Nanobody variants against the FDX-ACB domain of Rickettsia bellii phenylalanine-tRNA ligase

A leucine that offered the binder both its side chain and its backbone marked the site on this target, the FDX-ACB domain of the Rickettsia bellii phenylalanine-tRNA ligase beta subunit. All structures and binding effects here were predicted by computation, not measured.

Target sequence: SDYQANFRDYAFIIARDQPVGEIISYINNFNKKLVKSVILFDIYSGDKLPSGKKSIAIRVGLQADDRTLNEDDLNSFSKDLIANIEQKFQGTLR

Starting nanobody: EVQLVESGGGVVQPGGSLRLSCAASGFTFDDYLMYWYRQAAGIERELIAAISLFGNTKYVDSVKGRFTISRDNSENTMYLQMNSLRAEDTGLYYCARGLFIIVNNEFVPNPNSWGQGTLVTVSS

Numbering runs sequentially along each chain, not by an antibody scheme. The binder's CDR3 lay along a target strand, with backbone hydrogen bonds to that leucine, L40, and to V38 and K36, while its side chains also reached the target helix bearing G21, I24 and N28. In CDR1, D31 formed a salt bridge with target K54. Each trial edited the template, meaning the best binder so far.

Trial 1 made D30S+P111V, in CDR1 and CDR3, where neither residue had a steady target contact. Carrying these edits, the binder was predicted to be about as strong as the template, which was kept. The variant could not be placed reliably on the target, leaving its contacts unknown.

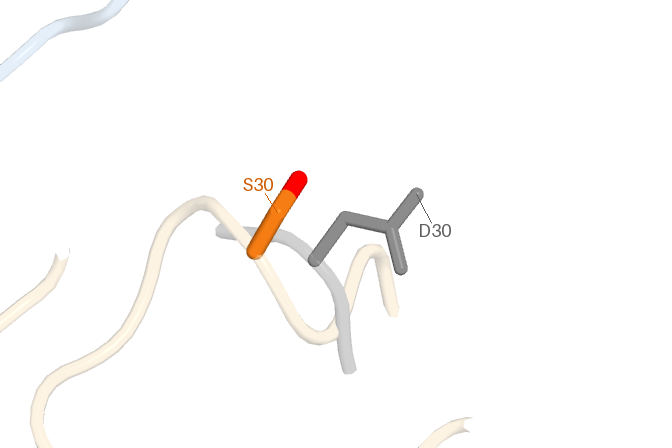
D30S, with no target residue near enough to draw; close-ups show old side chains gray, new ones orange and target residues blue. In every panel, a dashed line is a polar contact in that particular model; the discussion ignores those that don't recur across predictions.

Trial 2 made F54W+F100Q. In CDR2, F54 grazed target G21, while F100 rested against target G21, I24 and L40 and bonded to the L40 backbone. Predicted binding stayed roughly put, and so did the template. W54 lay against target G21 and S25, and Q100 kept only I24 and the backbone bond. A gain at one position may have offset a loss at the other.

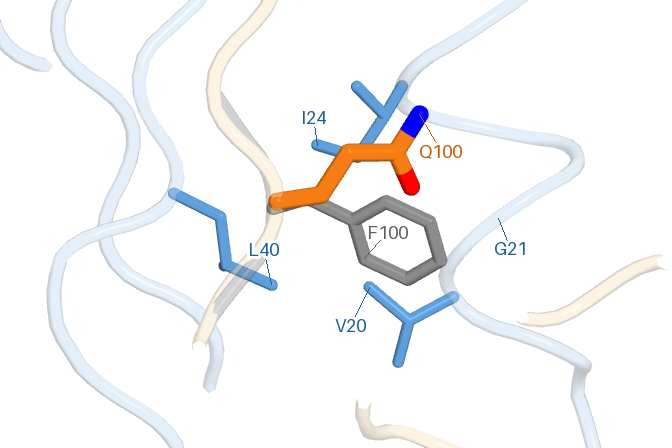
F100Q with target V20, G21, I24 and L40.

Trial 3 made L53I+P111V, replacing two residues without lasting target contacts. The thing to know about this pair is that it weakened the modelled interaction and was dropped. No dependable pose emerged to explain why. P111V had been tolerated in trial 1, which cast suspicion on the beta-branched isoleucine in CDR2 without isolating it.

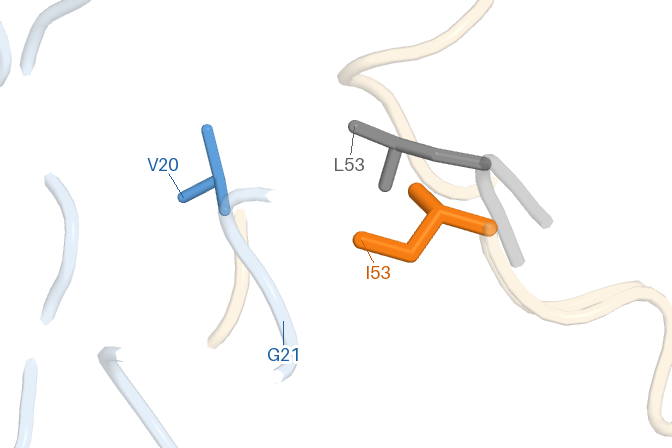
L53I with target V20 and G21.

Trial 4 made F54W+N104Q, where F54 brushed target G21 and N104 shared a backbone hydrogen bond with target K36. Per the model, the pair probably did little to affinity, and the template stood. The variant's placement was too uncertain to assign contacts to either new residue.

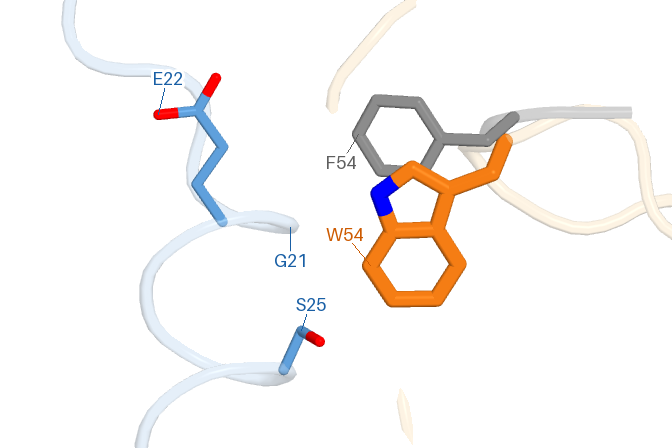
F54W with target G21, E22 and S25, the old binder laid onto the new pose.

Trial 5 made F54D+F100Y, replacing the ring that skimmed target G21 and the ring seated among target G21, I24 and L40. The complex was predicted to bind far more tightly, and this variant became the template. Y100 kept the same neighbours and the backbone bond to target L40, while D54 made no steady contact, so the contacts did not explain the gain. Trading a little-used hydrophobic ring for a water-friendly carboxylate may have helped, as may the tyrosine hydroxyl, but neither edit was tried alone.

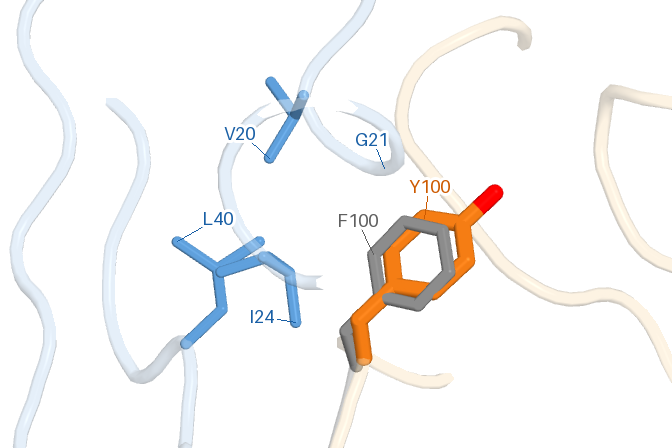
F100Y with target V20, G21, I24 and L40.

Trial 6 made V103R+N105G. V103 lightly touched target K36 and S37, and N105 hydrogen-bonded to target N28. Carrying both edits, the binder was expected to be weaker than the template and was set aside. R103 remained just as peripheral, and G105 only grazed target N28. Binder D31 gained a hydrogen bond to the backbone of target V20 and lost contact with target I43. Removing the asparagine side chain or placing a positive charge near a target lysine could each have been costly.

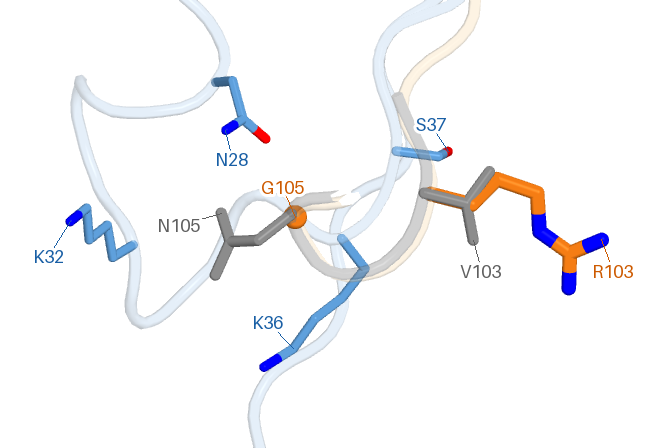
V103R+N105G with target N28, K32, K36 and S37.

Trial 7 made I102F+N105W. I102 sat against target I24 and N28 and bonded to the V38 backbone, while N105 hydrogen-bonded to the same N28. Computed binding went down sharply, and the pair was discarded. The variant had no trustworthy pose. Two larger rings may have crowded the target helix, though either edit could have been responsible.

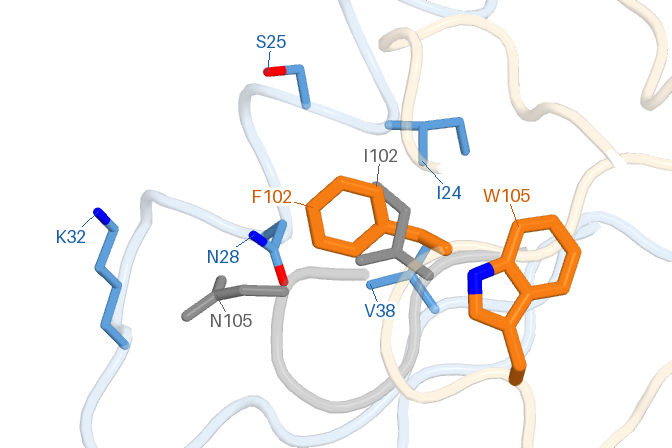
I102F+N105W with target I24, S25, N28, K32 and V38.

Trial 8 made N105T alone, again replacing the hydrogen-bond partner of target N28. This single edit greatly weakened the predicted interaction, so N105 stayed. The new contacts could not be determined, but the loss belonged to this position. Threonine is polar too, yet shorter and beta-branched, so asparagine's reach or its ease in adopting turn conformations may have mattered.

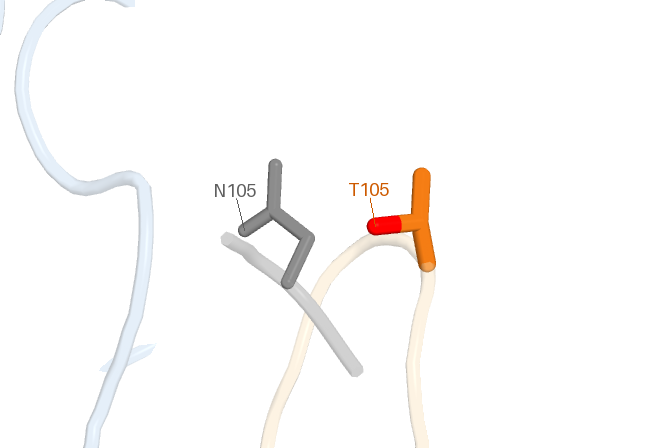
N105T, the old binder laid onto the new pose, with no target residue near enough to draw.

Trial 9 made I101M+I102Y, where I101 leaned on target I39 and I102 on target I24 and N28. Per the model, affinity probably changed little, and the template was retained. Both new residues kept those partners, and the backbone bond to target V38 held. Binder D31 gained a hydrogen bond to target S45, and binder L53 and D54 met target V20 and P19 respectively, but N105 lost its bond to target N28. A ring could evidently fit at 102, and the lost bond was either compensated or only part of what N105 contributed.

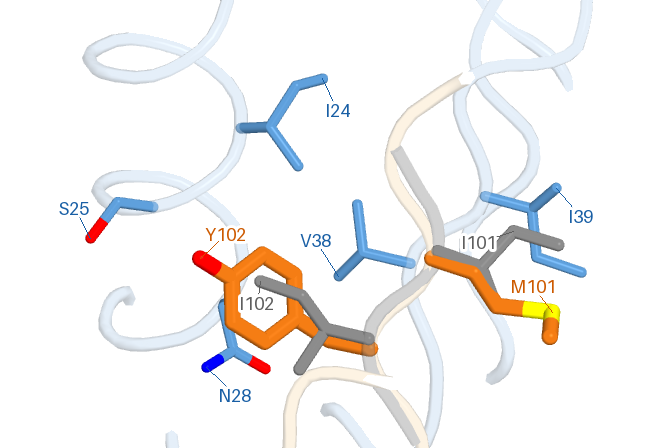
I101M+I102Y with target I24, S25, N28, V38 and I39.

Trial 10 made S52T+I101V. In CDR2, S52 had no persistent target contact, while I101 rested on target I39. The modelled complex bound more tightly, and both edits entered the template. T52 still lacked a steady partner and V101 still met target I39, so the contacts offered no explanation. A subtle change in how either loop sat was one possibility.

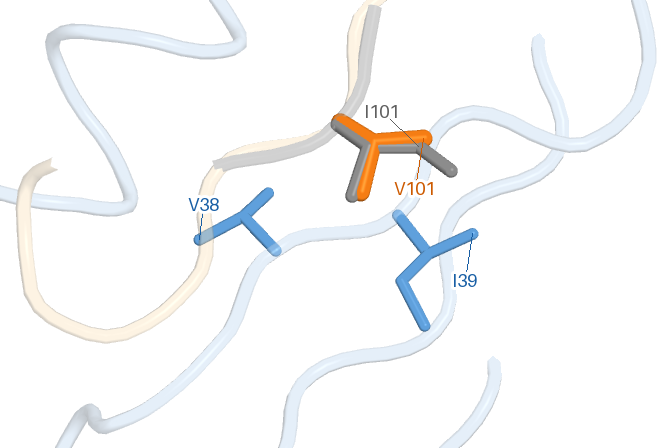
I101V with target V38 and I39.

Trial 11 made L53F, at a leucine that by now lay against target P19. Carrying L53F, the binder was predicted to be stronger, and it became the template. F53 kept target P19 and extended to G21 and E22. The broad, flat ring probably covered the start of the helix more fully than leucine had.

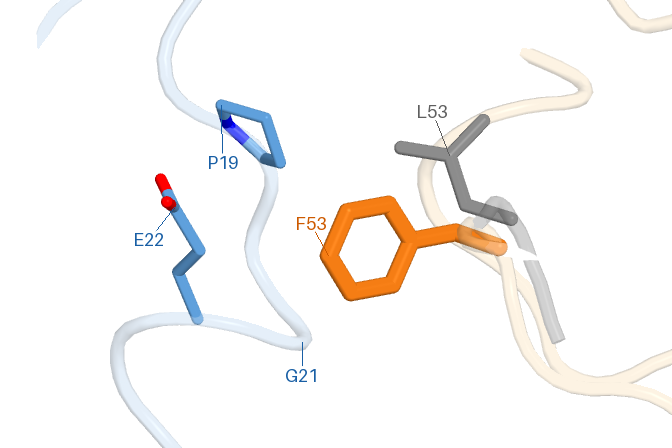
L53F with target P19, G21 and E22.

Trial 12 made F53S+F107W. F53 covered target P19, G21 and E22, whereas F107 in CDR3 had no regular partner. Predicted binding went down, and neither edit was kept. S53 had no steady hold on the target, while W107 reached target I24. Binder T28 gained packing and a hydrogen bond with target R16, and D31 formed a salt bridge to that arginine but left target V20. These additions apparently did not make up for losing the ring at 53.

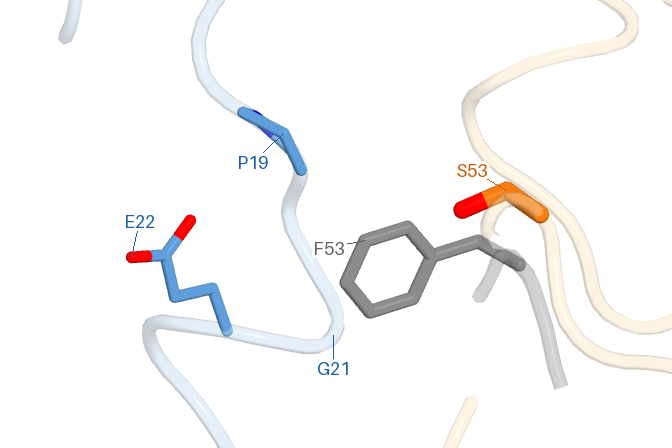
F53S with target P19, G21 and E22.

Trial 13 made V103S+N104Q, where V103 skimmed target K36 and S37 and N104 bonded to the K36 backbone. The thing to know here is that the computed interaction was left about the same, so the template stood. Both sets of contacts persisted, and binder N105 gained a hydrogen bond to target K32. The tolerance plausibly arose because one position hardly engaged the target and the other did so through its backbone.

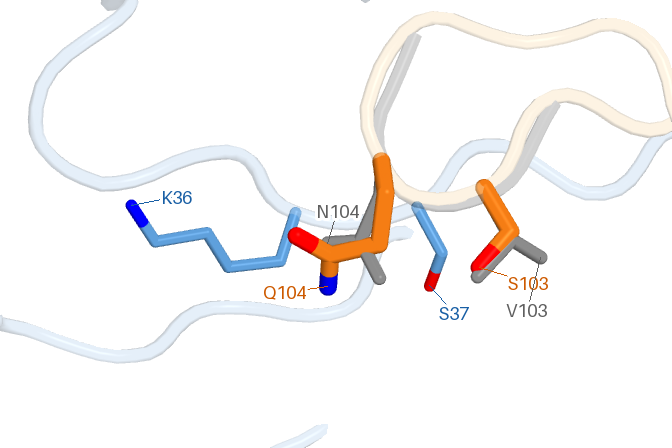
V103S+N104Q with target K36 and S37.

Trial 14 made F53L+I102Q, replacing the ring over target P19, G21 and E22 and the isoleucine against target I24 and N28. Per the model, the pair lowered affinity steeply, and it was rejected. L53 merely brushed target G21. Q102 kept the backbone bond to target V38 but exchanged its packing for a hydrogen bond to N28, while binder N105 lost its own. Binder Y100 left its packing against target G21 and L40 for V38 and a hydrogen bond to N28, and binder D31 bonded to the target V20 backbone. Undoing trial 11 likely explained part of the loss, and a polar group at 102 may have added to it by unsettling CDR3.

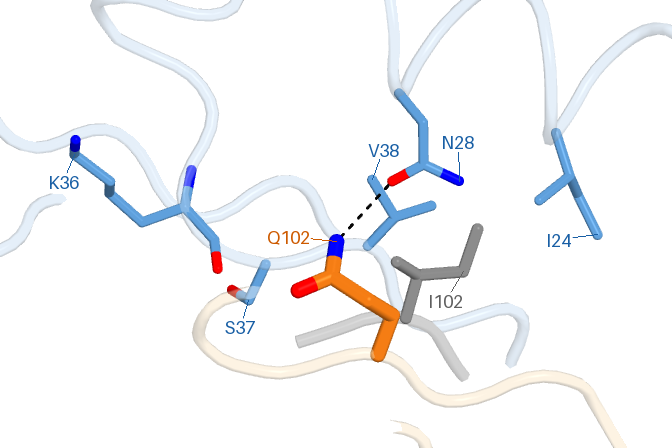
I102Q with target I24, N28, K36, S37 and V38.

Trial 15 made V103F, at the valine that just reached target K36 and S37. The complex was predicted to bind about as tightly as before, and the edit was not carried forward. F103 settled against target S37 and I39, and binder N105 gained a hydrogen bond to target K32. Extra contact at this margin of the site seemed to be worth little.

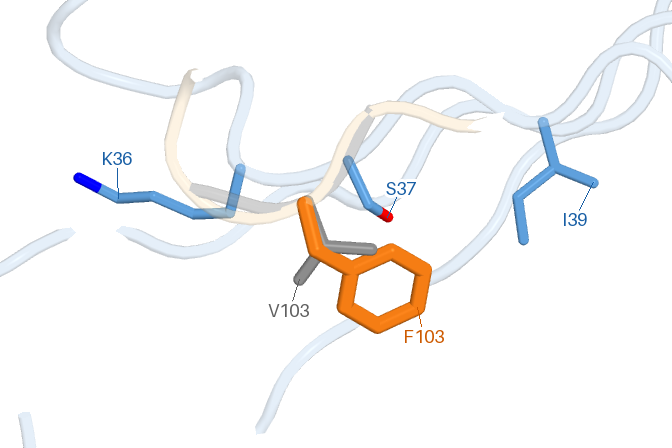
V103F with target K36, S37 and I39.

The best design overall was that of trial 11, carrying S52T+L53F+F54D+F100Y+I101V. It was predicted to bind far better than the start, with a confidently modelled interface.

Final sequence: EVQLVESGGGVVQPGGSLRLSCAASGFTFDDYLMYWYRQAAGIERELIAAITFDGNTKYVDSVKGRFTISRDNSENTMYLQMNSLRAEDTGLYYCARGLYVIVNNEFVPNPNSWGQGTLVTVSS

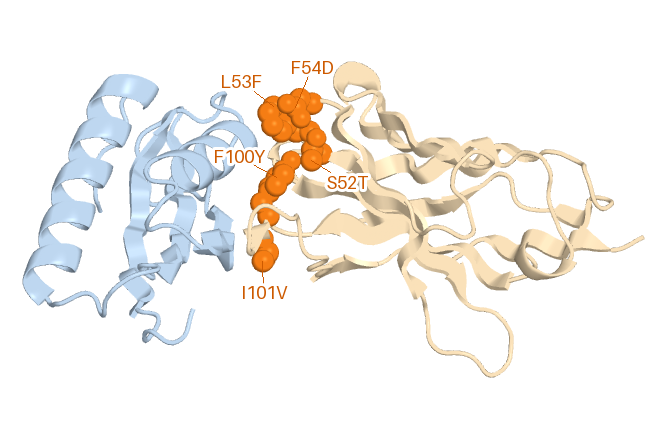
The whole final complex, target pale blue and binder pale orange, with side chains that differ from the start as orange spheres.

The predictions favored a CDR3 whose backbone paired with target L40, V38 and K36 through binder positions 100, 102 and 104, with largely hydrophobic side chains alongside. L99 met target L40, F41 and I43, Y100 met target G21, I24 and L40, V101 met target I39, and I102 met target I24 and N28, where tyrosine was also tolerated. Single edits gave the clearest support to asparagine at 105, beside target N28, and phenylalanine at 53, over target P19, G21 and E22. D54 with Y100, and T52 with V101, were favored only as pairs. The unedited binder residues D31, against target V20 and K54, and Y32, against target I43, completed the interface.

The predictions argued against replacing N105 or giving up the ring at 53 and, less certainly because they came in pairs, against glutamine at 102 and arginine at 103. Neutral replacements at binder positions 103 and 104 were tolerated but brought no predicted gain.